Side-chain replacements in a minibinder against a DUF5615 domain-containing protein

The target is a DUF5615 domain-containing protein from the DPANN group.

Target sequence, possibly a single domain of the protein: MSPSEFLLDENIPKSVKQFIESAGFKVKYMPKGVMNSKAASLARETASVFVSRDSDFLNTSRFPPKQFSGMIIFAIHPPKPEKLVRTLSLFLSEVNEFEGRLFVIGEEGFEIIEG

Starting binder sequence: NNGLLRIVFFQGQPGLMPVRFSYRGKRFPLTIALGSERSAVAEIRRTLRRMPLSRRLRRRVERIAVSRARARVRRAQ

Predicted starting complex, target first:
Amino acid sequence: MSPSEFLLDENIPKSVKQFIESAGFKVKYMPKGVMNSKAASLARETASVFVSRDSDFLNTSRFPPKQFSGMIIFAIHPPKPEKLVRTLSLFLSEVNEFEGRLFVIGEEGFEIIEG
Amino acid sequence: NNGLLRIVFFQGQPGLMPVRFSYRGKRFPLTIALGSERSAVAEIRRTLRRMPLSRRLRRRVERIAVSRARARVRRAQ
């Protein structure tokens, strides 16, 4: 297991943060009220795996996956906390390398995007 | 449809790994039987060899698909 630090967007439930901690990772929340461009800068500067529910981060022209140490975007509607934890748990059981990739966790599986 | 590689791993029936990858606007579906790690790897390589892919693209897809297949086979053990 690689020691990675996770950085969570403000609207990610606390149960997701607690799960990531229990899996052995350092995790912090993004400062409240930051714009998406600032959130991206912080994730890049800290070399953190960025976790969000905001579909803006799927715009690979604006947020090229290669510039990040990993991005995990939930595409789950409604975003019930227990669903987010369950799908993330399954995802982390299969994926342990995040650098330069965008991951989209959906209802029926997940997508890996790299360039 | 630029130079990005997109690979979707679906939650399929037990023992199957449905995959779709997309590159430059083209989509390539495949479903891998998850018997043993060796058989799954062999099937991935055989299937990708039949596709009109550059050597570099084939290696990228193979690396990711093999990694996912191995992880799923190990989970089932």

All structures and binding effects described here are computed rather than measured, and only experiments could confirm them.

The first step takes the starting binder as its parent and replaces G with L at position 15, a loop site with no lasting contact with the target. Predicted binding is greatly reduced, and the parent is kept. The variant cannot be placed on the target with confidence. The loop may need the small size or backbone freedom of glycine, though the contacts offer no explanation.

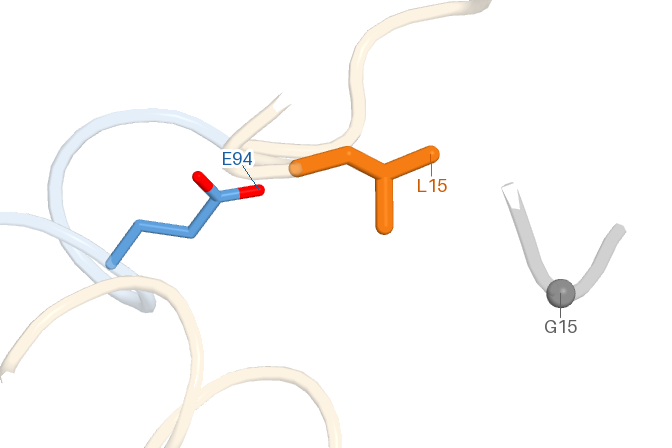
G to L at binder position 15, overlaid on the parent's pose near target E94, with the old residue in gray, the new one in orange and the target's in blue. Only one of the repeated predictions is pictured each time, with dashes for its possible hydrogen bonds; the description keeps to bonds found in a majority of the models.

The next step combines L to Y at position 4 with R to K at position 72. In the parent, loop residue L4 rests against target T60, while R72 in the second helix lies against target E94 and forms a salt bridge with it. The pair is predicted to be damaging and is dropped. Y4 reaches target T60, P65, I113, E114 and G115, and K72 retains the salt bridge without the packing. Binder R68 also loses its hydrogen bond to the backbone of target E94 and its contact with target V95. Losses along the helix may outweigh the wider reach of tyrosine, but the two effects cannot be separated.

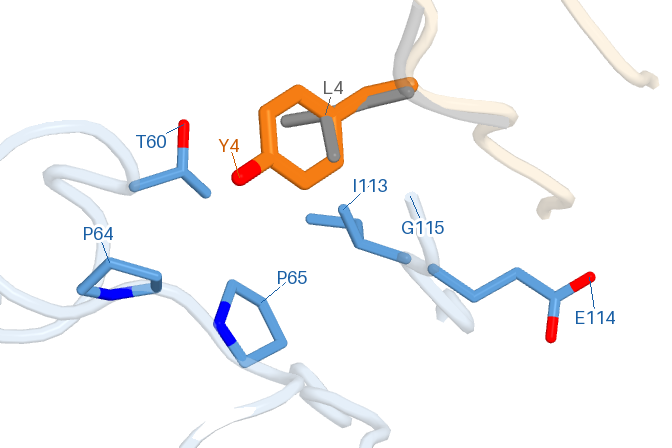
L to Y at binder position 4, with target T60, P64, P65, I113, E114 and G115.

E to L at position 43 alters a residue in the binder's first helix that has no steady partner on the target. Predicted binding is reduced, so E43 stays. Leucine finds no partner either, leaving the result unexplained by contacts. Exchanging a charge for a hydrophobic group might affect the binder's own fold.

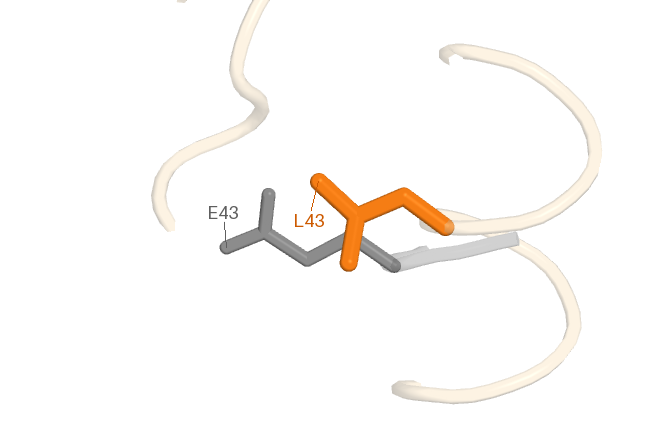
E to L at binder position 43, with no target residue near enough to show.

L to M at position 5 falls in the binder's first strand, where L5 both packs against target E114 and pairs with it through a backbone hydrogen bond. The replacement is predicted to be severely damaging and is discarded. M5 preserves both interactions, but binder R68 no longer lies against target F110. The branched leucine may hold strand and helix together better than flexible methionine does, although so small a change in contacts hardly accounts for the size of the effect.

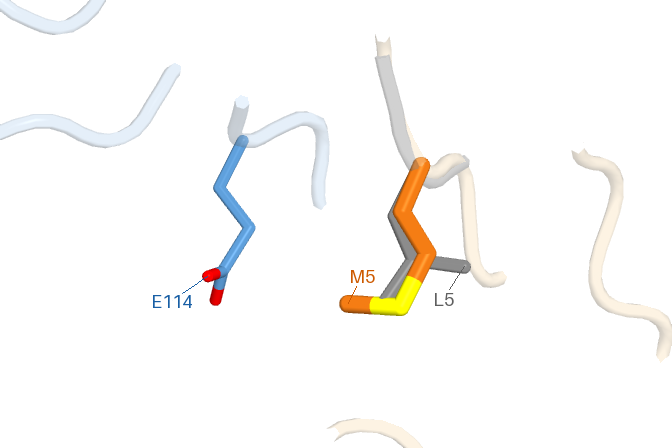
L to M at binder position 5, beside target E114.

In the second helix, S to A at position 67 changes a residue that makes no persistent target contact. Predicted binding is improved, and this variant becomes the parent. A67 does not engage the target either. Alanine favors helical structure more than serine does, so a plausible reason is a steadier helix beneath the neighboring residues that do.

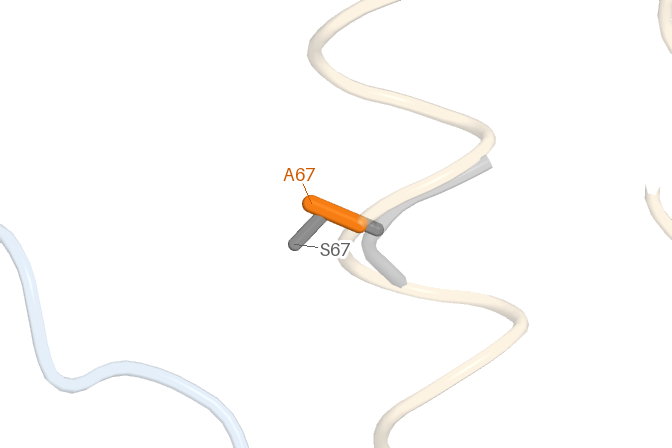
S to A at binder position 67, with no target residue within drawing range.

I to Y at position 7 comes together with Q to N at position 11. Both original residues form hydrogen bonds between backbones, I7 with target I112 and Q11 with target E108. Predicted binding is sharply reduced, and neither replacement is kept. No reliable bound arrangement emerges. A bulky ring might disturb the strand, or a shorter amide the loop beyond it, but the step does not show which is responsible.

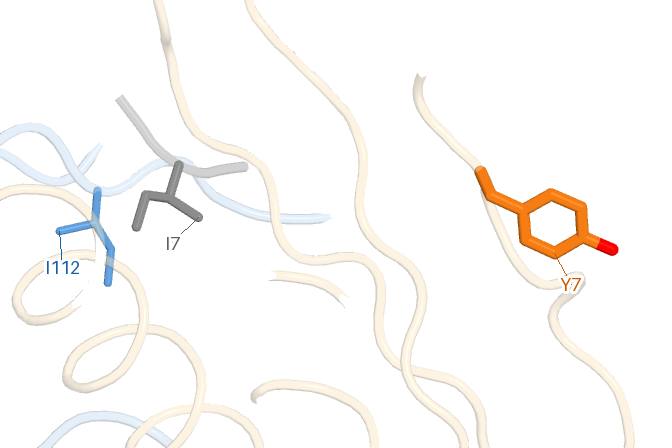
I to Y at binder position 7, superimposed on the parent's pose beside target I112.

G to L at position 15 is then tried in the parent carrying A67, where the glycine still has no steady target contact. It is again predicted to be highly damaging, and G15 remains. The modelled complex is once more uncertain, which strengthens the inference that this loop accommodates leucine poorly.

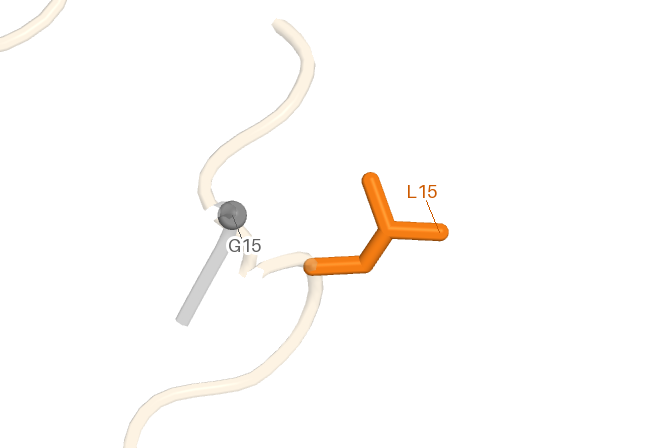
G to L at binder position 15, overlaid on the pose of the A67 parent, with no target residue close enough to draw.

R to K at position 63 concerns a residue of the second helix that forms a salt bridge with target E114 and sits near the like charge of target R101. The replacement is predicted to be tolerated, with no clear gain, so the parent stands. K63 stays near R101 and lacks the salt bridge, while binder I64 gains contact with R101. Either that bridge matters little or the new packing makes up for it.

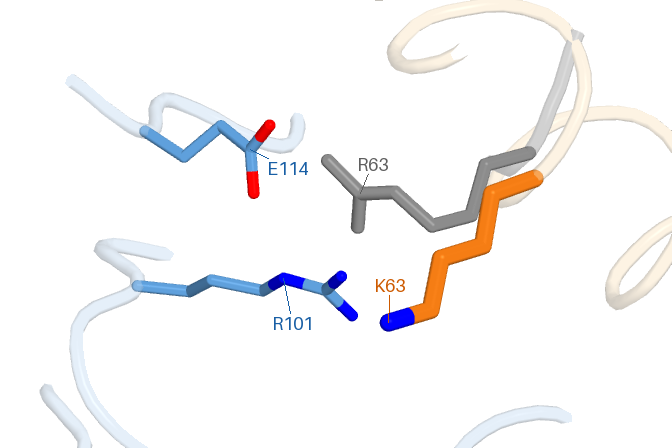
R to K at binder position 63, with target R101 and E114.

In the first strand, R to T at position 6 replaces a side chain that pairs with the charge of target E111 and lies along target I113. Predicted binding is much reduced, and R6 is retained. Threonine still touches I113 but cannot form the salt bridge, and binder I64 picks up contact with target R101. The length or positive charge of arginine probably suits this acidic stretch of the target, although the bridge itself need not be the whole reason.

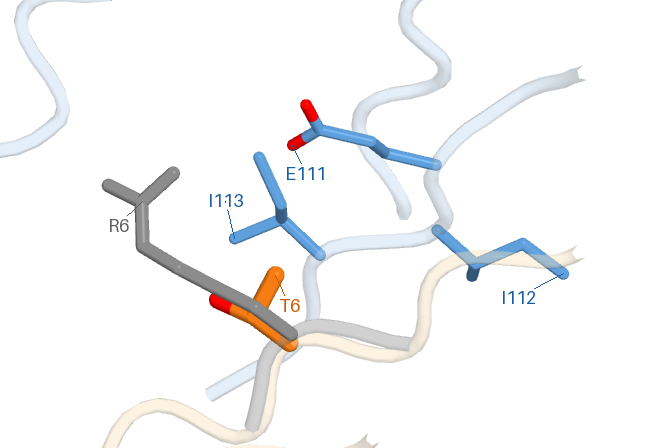
R to T at binder position 6, with target E111, I112 and I113.

The following step joins I to H at position 7 with R to K at position 68. I7 pairs with the backbone of target I112, while R68 hydrogen-bonds to the backbone of target E94 and leans on target V95 and F110. Together the replacements are predicted to be very damaging, and both are dropped. The variant has no dependable position on the target. Both variants that lose I7 fare badly, hinting that the strand needs an aliphatic residue there, but each carries a second replacement.

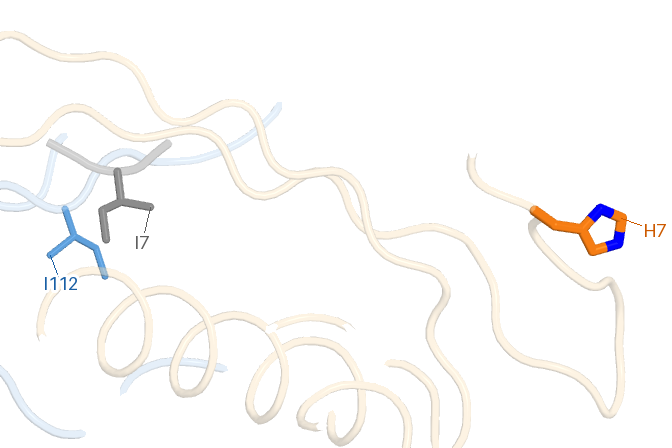
I to H at binder position 7, laid over the parent's pose next to target I112.

F to D at position 9 affects a strand residue that shares a backbone hydrogen bond with target F110 and packs against target F110 and I112. Predicted binding is greatly reduced, leaving the parent in place. No trustworthy complex is obtained. Aspartate removes the ring and would put a charge against hydrophobic side chains, a likely cause of the loss.

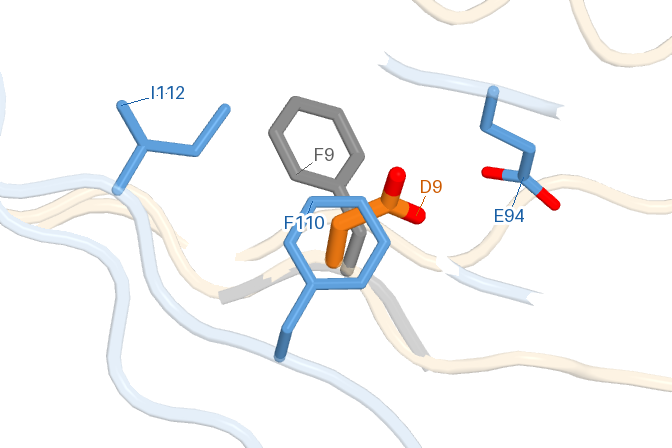
F to D at binder position 9, overlaid on the parent's pose with target E94, F110 and I112.

F to G at position 9 replaces the same ring beside target F110 and I112. This too is predicted to be severely damaging, and F9 stays. Again the binder cannot be placed reliably. Since glycine is uncharged, the two results together point to loss of the large hydrophobic side chain, perhaps compounded by the poor fit of both substitutes to a strand.

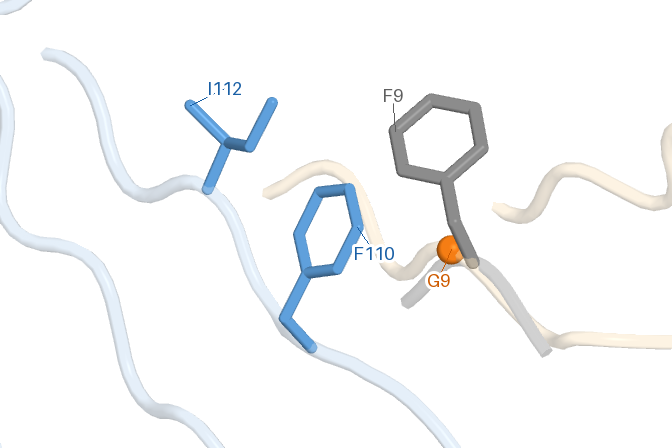
F to G at binder position 9, overlaid on the parent's pose with target F110 and I112.

Next come V to H at position 8 and T to I at position 31. V8 touches target E111, whereas T31, in the binder's third strand, has no regular target contact. The combination is predicted to be advantageous, and both replacements enter the parent. H8 contacts target F110 as well as E111, and I31 stays out of the interface. Binder R6 loses its salt bridge to E111, so that bridge appears dispensable here. The gain could come from the wider contact of histidine or from isoleucine stabilizing the binder's sheet, and this step alone cannot decide.

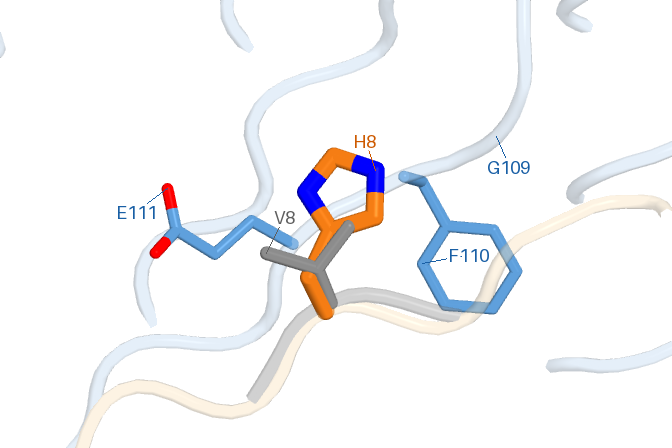
V to H at binder position 8, with target G109, F110 and E111.

L to V at position 4 is paired with R to W at position 72. L4 now contacts target T60 and I113, and R72 still has its packing and salt bridge with target E94. Predicted binding is strongly reduced, so the pair is discarded. V4 only grazes the target, and W72 makes no lasting contact. Binder H8 also loses target E111, and binder R68 loses target E94 and V95. Shortening the leucine and removing the charge opposite E94 could each loosen the interface, but their shares are unknown.

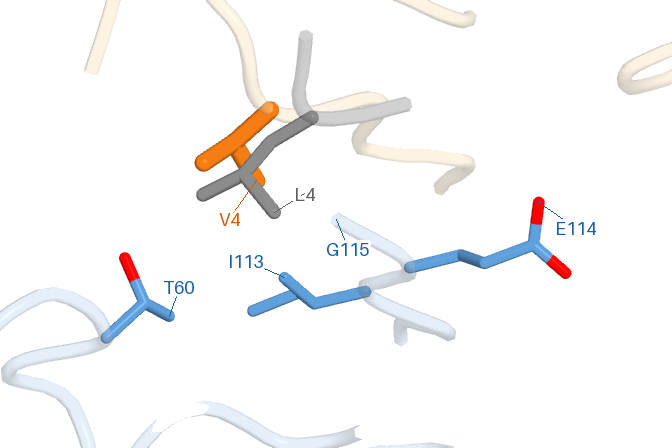
L to V at binder position 4, with target T60, I113, E114 and G115.

R to D at position 63 reverses the charge of the residue that bridges to target E114 near target R101. The change is predicted to be damaging, and R63 is kept. D63 forms no steady contact, even with R101, and binder R60 loses its hydrogen bond to the backbone of E114. Given that lysine is tolerated, a positive charge near E114 seems to matter more than relief of repulsion from R101.

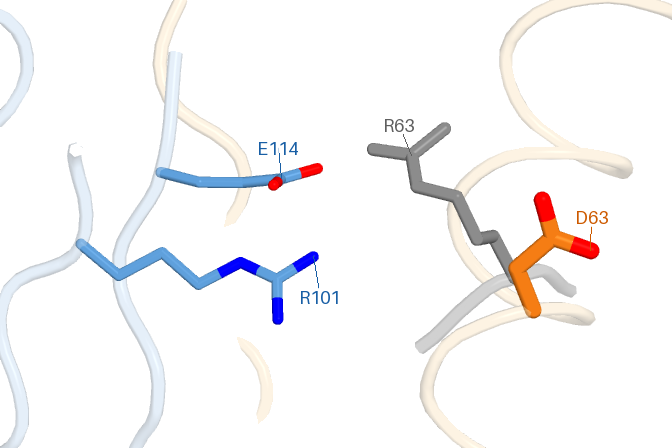
R to D at binder position 63, with target R101 and E114.

R to V at position 68 replaces a helix residue that hydrogen-bonds to the backbone of target E94, rests on target V95 and F110, and lies close to the positive target R101. Predicted binding is improved, and V68 is carried forward. Of those contacts, valine keeps only the one with F110. A compact hydrophobic group probably suits that ring, and removing a charge near R101 may more than repay the lost hydrogen bond.

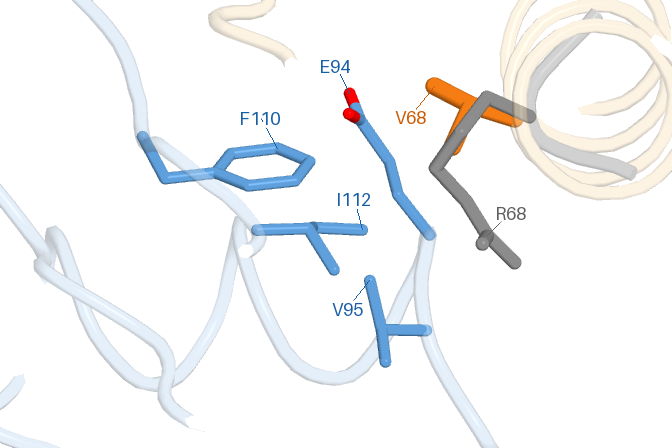
R to V at binder position 68, with target E94, V95, F110 and I112.

H to V at position 8 restores the starting residue where histidine touches target F110 and E111. Predicted binding is essentially unchanged, and the parent keeps H8. V8 contacts only E111, so the extra contact with F110 appears to add little. This suggests that I31 supplies the earlier gain, with the caution that the parent has since acquired V68.

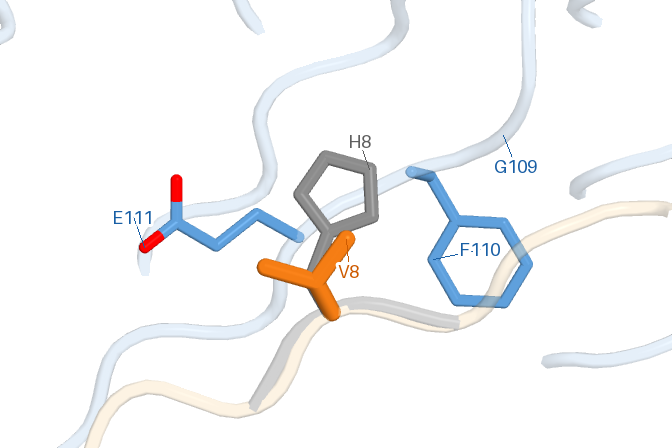
H to V at binder position 8, with target G109, F110 and E111.

The best design overall carries S to A at position 67, V to H at position 8, T to I at position 31 and R to V at position 68. Its predicted binding is greatly improved over the start, and its interface is modelled with confidence.

Its sequence is: NNGLLRIHFFQGQPGLMPVRFSYRGKRFPLIIALGSERSAVAEIRRTLRRMPLSRRLRRRVERIAVAVARARVRRAQ

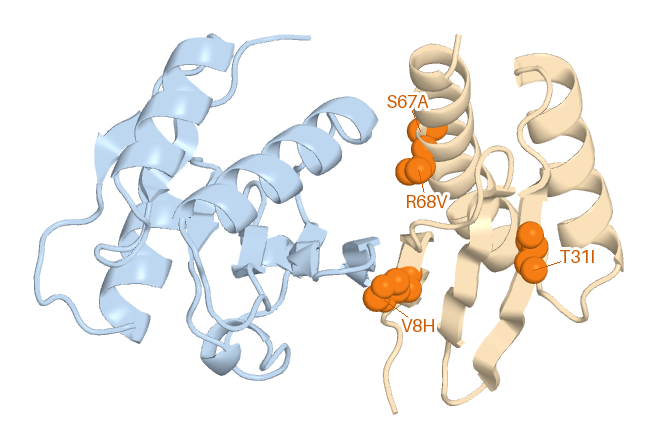
The whole final complex, with the target in pale blue, the binder in pale orange and the side chains that differ from the start as orange spheres.

Against this target, the predictions favor a binder strand paired with the target's backbone and flanked by a helix. Binder L5, I7, F9 and Q11 form backbone hydrogen bonds with target E114, I112, F110 and E108, respectively. The preferred side chains are a large hydrophobic one at position 9 against target F110 and I112, leucine over methionine at position 5, and arginine over threonine at position 6. Position 8 accepts valine or histidine. L4, I7 and Q11 seem worth keeping, although the evidence comes only from paired replacements.

On the binder's helix, the predictions favor compact, nonpolar valine at position 68 against target F110 and a positive residue at position 63 near target E114. In the best design, binder R60 forms a salt bridge with target E114, and binder I64 packs against target R101 and E114. Binder A71, R72 and R75 gather around target E94, the arginines forming salt bridges, and R75 also reaches target L90 and S93. Away from the interface, alanine at position 67 and probably isoleucine at position 31 are favored. The changes to avoid, by these predictions, are loss of the ring at position 9, a negative charge at position 63, and leucine in place of binder G15 or E43.